The target is an ATP-dependent 26S proteasome regulatory subunit from Methanosarcinaceae, and the sequence used here may be only one domain of it. Subunits of this family use ATP to unfold proteins and feed them into the proteasome.

Target sequence: MTKAGLWMRKRALIDTEPSITDEKAVEILKEFMSSQPPIGEEKASTVKVLSSSLVWKEDNEDKTRLAWWIRFIDSSFERDDSLPASVLIDAHSGEMLLFDYSRN

The binder is an antibody Fv, with H: marking its heavy chain and L: its light chain; residues are numbered sequentially along each chain, not by an antibody scheme.

Starting binder sequence: VH: QVQLVQSGAEVKKPGASVKVSCKASGYTFTDYSIHWVRQAPGQGLEWMGWIHNKYGFKNYTQMFQGRVTMTRDTSISTAYMEVSRLRSDDTAVYYCAREGTRKKPTGAFDVWGKGTTVTVSS VL: QSALTQPPSASGSPGQSVTISCTGTSSDVGAYDYVSWYQQHPGKAPKLMIYEVSKRPSGVPDRFSGSKSGNTASLTVSGLQAEDEADYYCSSVTNSLTWVFGGGTKLTVL

Structure prediction before any mutation:
Amino acid sequence: MTKAGLWMRKRALIDTEPSITDEKAVEILKEFMSSQPPIGEEKASTVKVLSSSLVWKEDNEDKTRLAWWIRFIDSSFERDDSLPASVLIDAHSGEMLLFDYSRN
Amino acid sequence: QVQLVQSGAEVKKPGASVKVSCKASGYTFTDYSIHWVRQAPGQGLEWMGWIHNKYGFKNYTQMFQGRVTMTRDTSISTAYMEVSRLRSDDTAVYYCAREGTRKKPTGAFDVWGKGTTVTVSS
Amino acid sequence: QSALTQPPSASGSPGQSVTISCTGTSSDVGAYDYVSWYQQHPGKAPKLMIYEVSKRPSGVPDRFSGSKSGNTASLTVSGLQAEDEADYYCSSVTNSLTWVFGGGTKLTVL
């Protein structure tokens, strides 16, 4: 399913550093999931992070945002052919820019 | 005490845009999400999309992708919904509604605005 | 995104019970217990009557009850009263973090 519209650019990060850690970004992810139907607190507590990395996301003209790209699963991901879920969290504001969960 | 106050009625021509506001009071704005639901004359309720007030995540129904923008300003507890490239079949009452609590999500819309009538005619 | 299927109308006499169905899919009604019901009188905003399949918000009479079996949720209005005459909508969350409404049922009190 969704691969639409996400433009990822890899850049040298010499002059830009995240304001939040990947650990904080994972906290934001879990808090979002625990408050979000149909996911809920029980499923959110089973999150297993597979990877986290910094990427650039282009959101509109002349504006790119540094974001944490987190790939993860939870207890609903029981088939071995399931693609993991992913989220983009702005590395400065903590805003959730993308949440791709529908492939389960 | 808890209420959502929407901006007033709008009359627009086809091709224009409309932006409806929804100001929340009586509760902590970032503990809830805001949904937008419209109702054309004589028709049922149609879910348009939602915004997570704390984290800013937005999701829209497929038919509004590319035409709708949902935003919020947490400093004034206000959500906004903008529809562009209006057509006559966008004539409807547009409701905002809040959903669930952060700690006990309900998936349901417990408080509704009174609606904003948008009329699109040439 | 598909609408949930409701009968377009239902009716009953005062004091009787009426049940309104709401049929979805295994990706919404069948998957989750986030089914809600709304009452709408003409010219008014909808009012939440039932959430999480069977729960009533404060102020909703206990003659309104909800249930679910498989992909079908039901709203039952017992002890039917004149003020119950309204449009009723069901709603569910989907596995794509979207919501969907039923087409609505006009309840007439005879």

The site on the target combines a helix end (I28, E31, F32, S35), the loop that follows it (Q36, P37, P38), and a second segment running from E95 and M96 to L98 and F99. It is largely greasy, with F32 near its center and two prolines on one side, while E31 and E95 supply negative charge.

In the starting model, H:W50, H:H52, H:Y55 and H:F57 gather on F32. H:K54 and H:R102 form salt bridges with E31, and H:R72 forms one with E95. H:P105 packs on S35 and P37. From the light chain, L:Y32, L:Y34 and L:V93 cover the prolines, and L:L97 reaches F32, Q36, P38 and F99. Every structure and every outcome described here is calculated; none is measured.

The first mutant carries H:H52M + H:Y55F, both in CDR-H2. It is predicted to be strongly harmful, and the parent sequence is kept. In the parent, H:H52 packs on F32, while H:Y55 packs on I28, E31 and F32 and hydrogen-bonds to E31. The mutant has no reliable modelled pose, so its new contacts cannot be read. Phenylalanine lacks the hydroxyl of tyrosine, so a lost polar contact with E31 may contribute, but the two mutations are not separated.

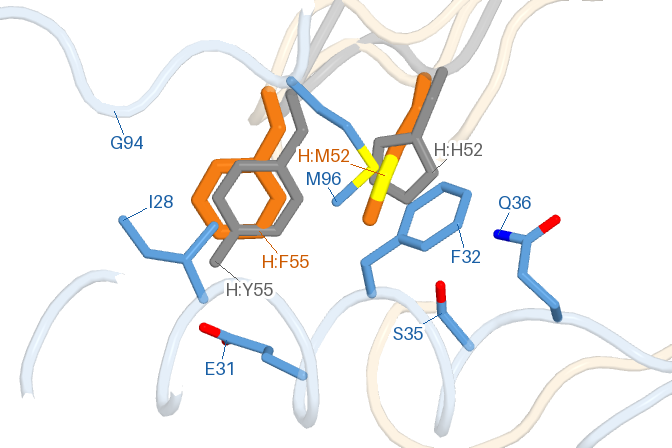
H:H52M and H:Y55F near target residues I28, E31, F32 and M96, with the old side chains gray, the new ones orange and the target's residues blue. In every panel, a dashed line is a polar contact in that particular model; some don't hold up in repeat predictions, and the text doesn't count them.

The next mutant, L:Y34S + L:S96R, is strongly disfavored by the calculation and is not carried forward. L:Y34, in CDR-L1, packs on P37 and P38; L:S96, in CDR-L3, lies at the edge and has only a slight contact with the target's S102. The model again offers no trustworthy placement. Serine is too small and polar to replace an aromatic ring against prolines, a plausible reason for part of the loss, though L:S96R may share the blame.

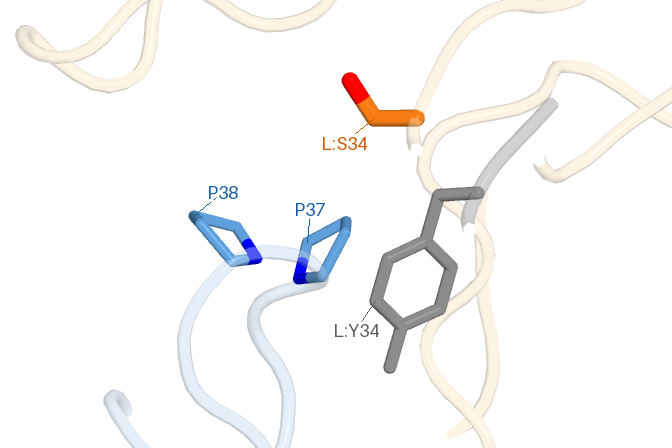
L:Y34S beside target residues P37 and P38.

H:G107Y changes a single CDR-H3 residue, and the calculation disfavors it strongly. The parent sequence stays. H:G107 makes only a slight contact with P37, and the tyrosine mutant has no dependable pose. Glycine is the smallest and most flexible residue, so the likeliest inference is that this part of the loop has little room for a bulky side chain.

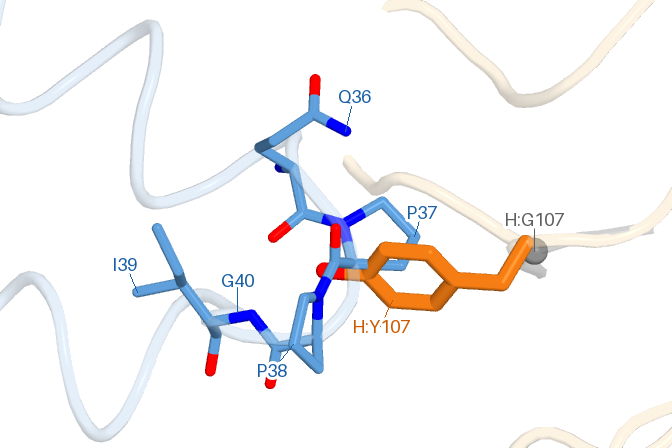
H:G107Y, laid onto the parent pose, near target residues Q36, P37 and P38.

H:K54W + H:P105I joins a CDR-H2 mutation to one in CDR-H3. The pair is predicted to be strongly harmful, so neither mutation is kept. H:K54 forms a salt bridge with E31, and H:P105 packs on S35 and P37; what replaces these contacts is unclear, because the mutant's pose is unreliable. Tryptophan has no charge to offer E31, which may matter, but the pair does not show which mutation does the damage.

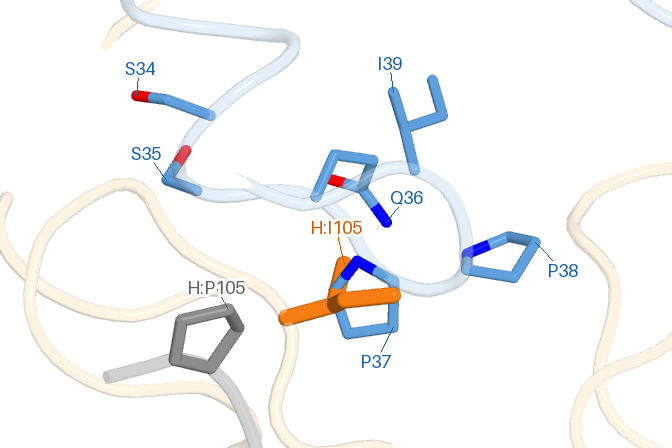
H:P105I, laid onto the parent pose, near target residues S35, Q36 and P37.

H:P105I + H:G107Y places two mutations close together in CDR-H3. Here too the prediction is strongly harmful, and the parent sequence is unchanged. H:P105 starts with its packing on S35 and P37, and H:G107 with its slight touch on P37; neither new contact can be read with confidence. Since H:G107Y is strongly disfavored by itself, it could account for this result, leaving the effect of H:P105I unknown.

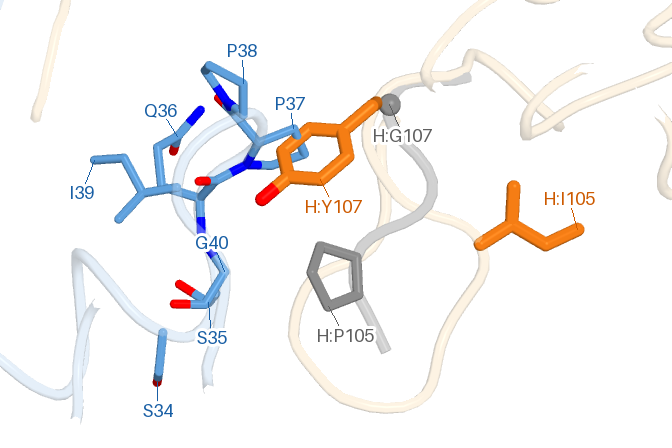
H:P105I and H:G107Y, laid onto the parent pose, near target residues S35, P37 and P38.

H:K54R swaps one positively charged side chain for another. It is predicted to be harmless, with no meaningful gain, and the parent keeps its lysine. The salt bridge from H:K54 to E31 disappears from the model, and H:R54 holds no steady contact with the target. Perhaps a positive charge near E31 is enough without a fixed bridge, but the contacts alone do not establish this.

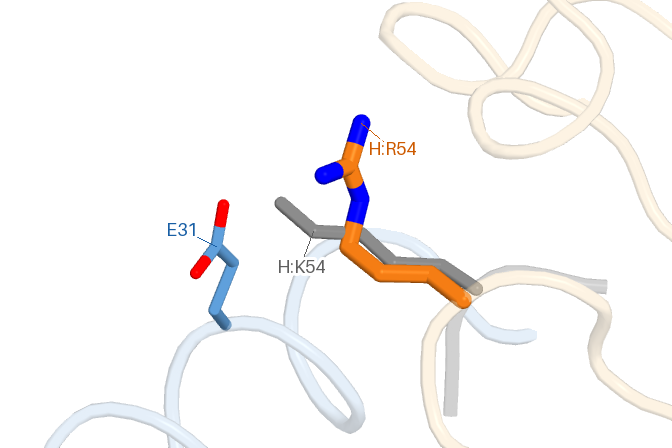
H:K54R near target residue E31.

L:Y32H + L:T94N alters two light-chain loops, CDR-L1 and CDR-L3. The calculation favors this mutant, and it becomes the parent sequence. L:H32 still packs on P38, as L:Y32 does, and L:N94 touches P38 as lightly as L:T94. Elsewhere, the unchanged L:N95 now packs on Y101, while L:L97 gives up its packing on P38. The light chain may simply settle better, but these small shifts do not explain the gain, nor do they assign it to either mutation.

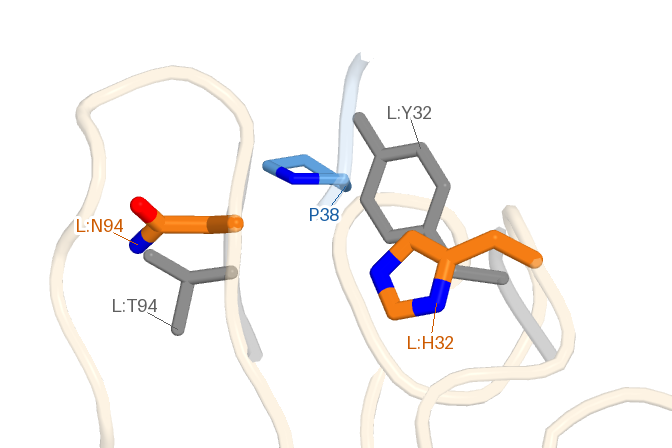
L:Y32H and L:T94N near target residue P38.

On this new parent, H:G107F + L:N95H is predicted to be strongly harmful and is set aside. H:G107 has its slight contact with P37, and L:N95 its recently gained packing on Y101. No confident arrangement emerges for either replacement. Phenylalanine, like tyrosine, puts a large ring where glycine sits, so crowding is again a reasonable suspicion; the effect of L:N95H cannot be isolated.

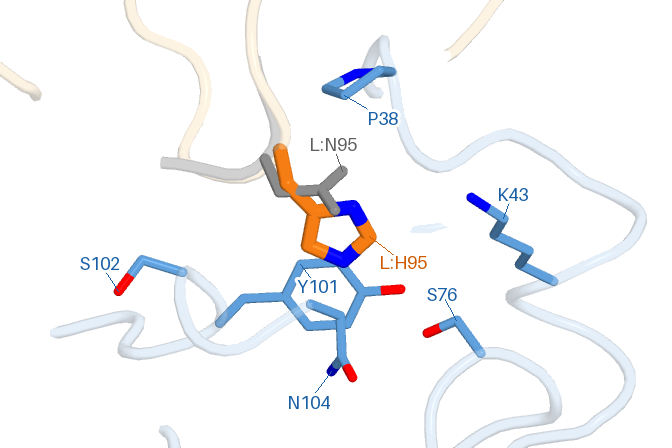
L:N95H, laid onto the parent pose, near target residues P38, Y101 and N104.

H:T106R is a single mutation in CDR-H3. It is predicted to be helpful, and the arginine enters the parent sequence. H:T106 only grazes P37, whereas the side chain of H:R106 hydrogen-bonds to the backbone of S34 and S35. H:E99 also gains a hydrogen bond to Q36. In exchange, H:P105 loses its packing on S35 and P37, and L:V93 its packing on P37. A long, polar, charged side chain can reach groups that threonine cannot, which probably outweighs the lost packing.

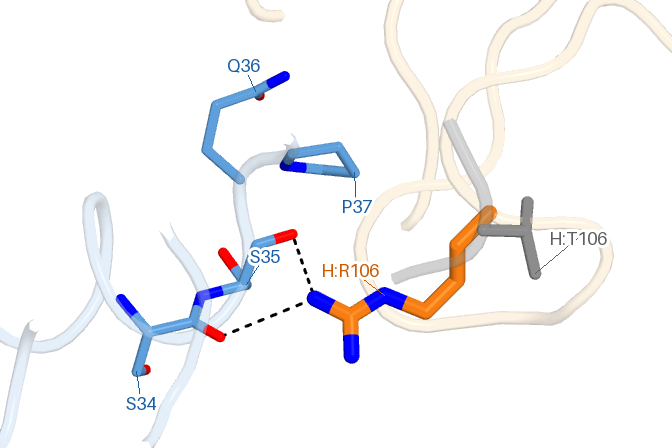
H:T106R near target residues S34, S35 and P37.

L:H32Y restores the tyrosine in CDR-L1. The calculation treats it as harmless, and histidine remains in the parent. Either residue packs on P38; with tyrosine, H:T101 also packs on P37 and H:R102 on S35, yet the prediction hardly moves. Both side chains are aromatic, which may be why they are interchangeable here.

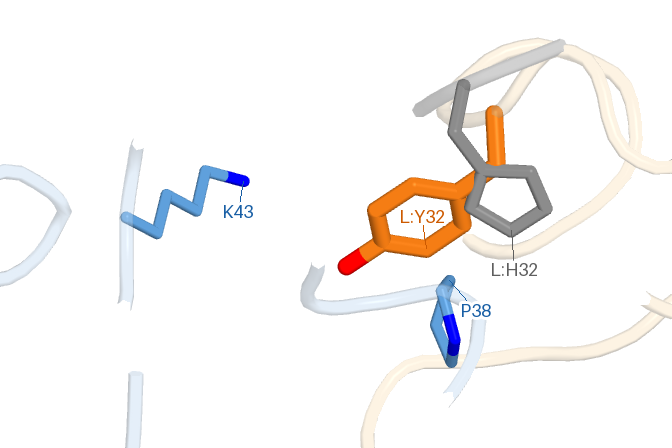
L:H32Y near target residues P38 and K43.

H:F57L + H:E99Y is predicted to be helpful, and both mutations are carried forward. H:L57 keeps all the packing of H:F57, on F32, M96, L98 and F99. H:Y99 trades the hydrogen bond of H:E99 to Q36 for packing on P37. H:Y55 also gains packing on M96, and H:T101 on S35 and P37. An aromatic ring suits a proline surface, so H:E99Y may contribute, but the gain belongs to the pair.

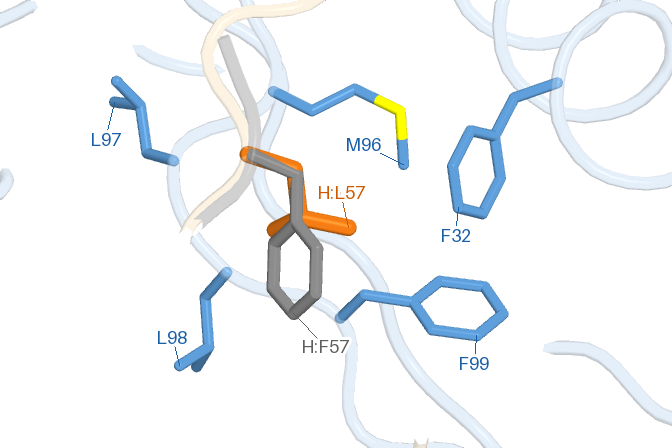
H:F57L near target residues F32, M96, L98 and F99.

H:T101I is predicted to be harmless and is not adopted. H:T101 packs on S35 and P37; H:I101 keeps S35 but loses P37, and H:Y55 no longer packs on E31. The added greasy bulk brings no new contact, which may be why it brings no benefit.

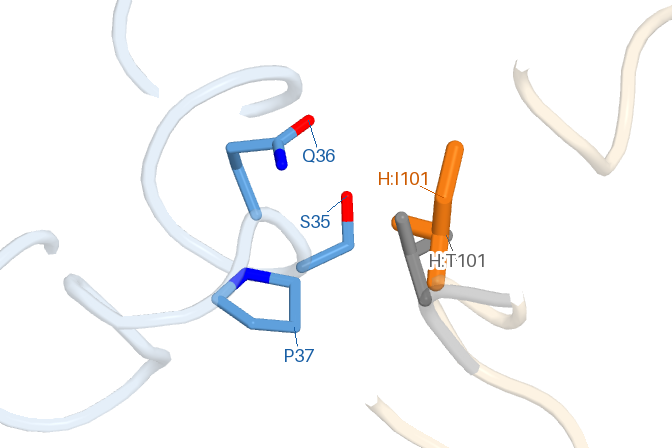
H:T101I near target residues S35, Q36 and P37.

H:G107S + L:W99R is disfavored by the calculation, plainly though not drastically, and the parent stands. Both new residues touch the target as lightly as the old ones: H:S107 at P37, L:R99 at Q36 and P37. Around them, H:Y99 and H:T101 lose their packing on P37, and H:R102 exchanges packing on S35 for a backbone-to-backbone hydrogen bond there. H:R102 also gains packing on G40, and L:L97 on I39. The lost proline packing may explain the decline, but not which mutation causes it.

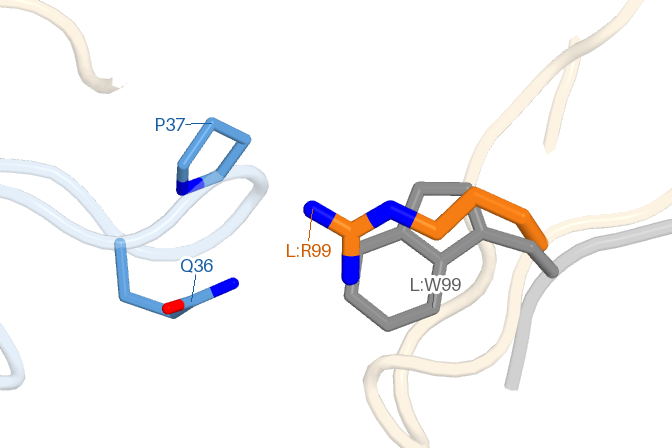
L:W99R near target residues Q36 and P37.

H:G56T + H:G107P replaces two glycines and is predicted to be strongly harmful; the parent keeps both. H:T56 gains packing on E95 and a hydrogen bond to it, and H:H52 gains one to Q36. H:P107 still only brushes P37. Meanwhile H:W50 loses F32, H:K54 its salt bridge with E31, and H:Y55 its packing on I28. New polar contacts apparently do not repay this disruption, whose source within the pair remains open.

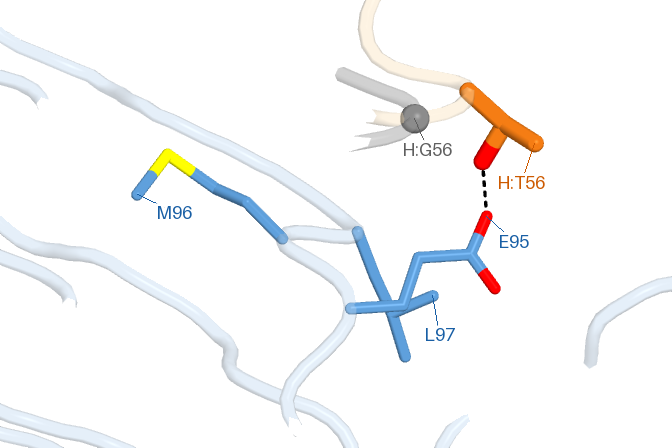
H:G56T near target residues E95, M96 and L97.

H:T101S makes the same CDR-H3 position smaller. It is predicted to be harmless, and threonine stays. H:S101 packs on S35 but not P37, the same local change seen with isoleucine, so the packing of this side chain on P37 appears to matter little.

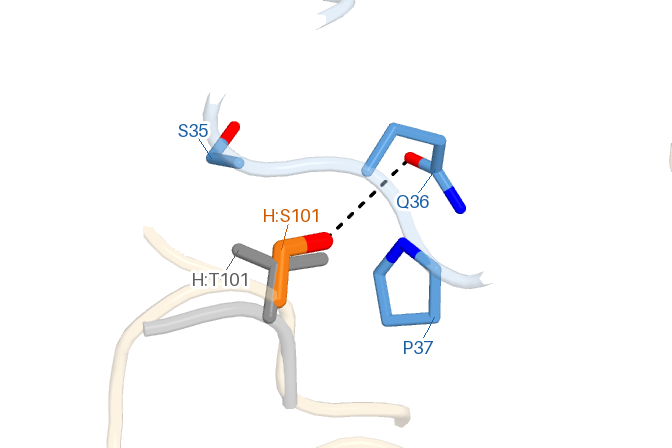
H:T101S near target residues S35, Q36 and P37.

The best design is therefore the parent sequence carrying L:Y32H, L:T94N, H:T106R, H:F57L and H:E99Y. It is predicted to be far better than the starting binder, with a confidently modelled interface.

Final binder sequence: VH: QVQLVQSGAEVKKPGASVKVSCKASGYTFTDYSIHWVRQAPGQGLEWMGWIHNKYGLKNYTQMFQGRVTMTRDTSISTAYMEVSRLRSDDTAVYYCARYGTRKKPRGAFDVWGKGTTVTVSS VL: QSALTQPPSASGSPGQSVTISCTGTSSDVGAHDYVSWYQQHPGKAPKLMIYEVSKRPSGVPDRFSGSKSGNTASLTVSGLQAEDEADYYCSSVNNSLTWVFGGGTKLTVL

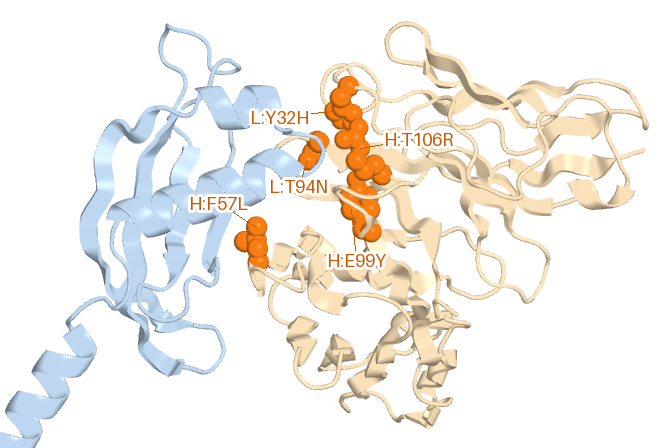
The whole final complex, with the target pale blue, the binder pale orange and the side chains that differ from the start shown as orange spheres.

Taken together, the predictions favor a binder that covers F32 and its greasy surroundings from CDR-H2. H:W50, H:H52 and H:Y55 do this alongside a greasy side chain at H:57, where leucine makes the same contacts as phenylalanine. H:Y55 also hydrogen-bonds to E31, and keeping it together with H:H52 is the cautious choice, since they were only changed as a pair. A positive charge at H:54 suits the surroundings of E31, as lysine or arginine.

Against P37 and P38, the predictions favor aromatic side chains: tyrosine or histidine at L:32, tyrosine at L:34 and, with less certainty, tyrosine at H:99. Arginine at H:106 has the clearest individual support, reaching the backbone of S34 and S35. H:101 is tolerant, accepting threonine, serine or isoleucine.

The main thing to avoid is replacing H:G107. Tyrosine is strongly disfavored there by itself, and phenylalanine, serine and proline each appear only in disfavored pairs. H:G56T, H:P105I, L:S96R, L:N95H and L:W99R also occur only in disfavored pairs, so they call for caution rather than a verdict.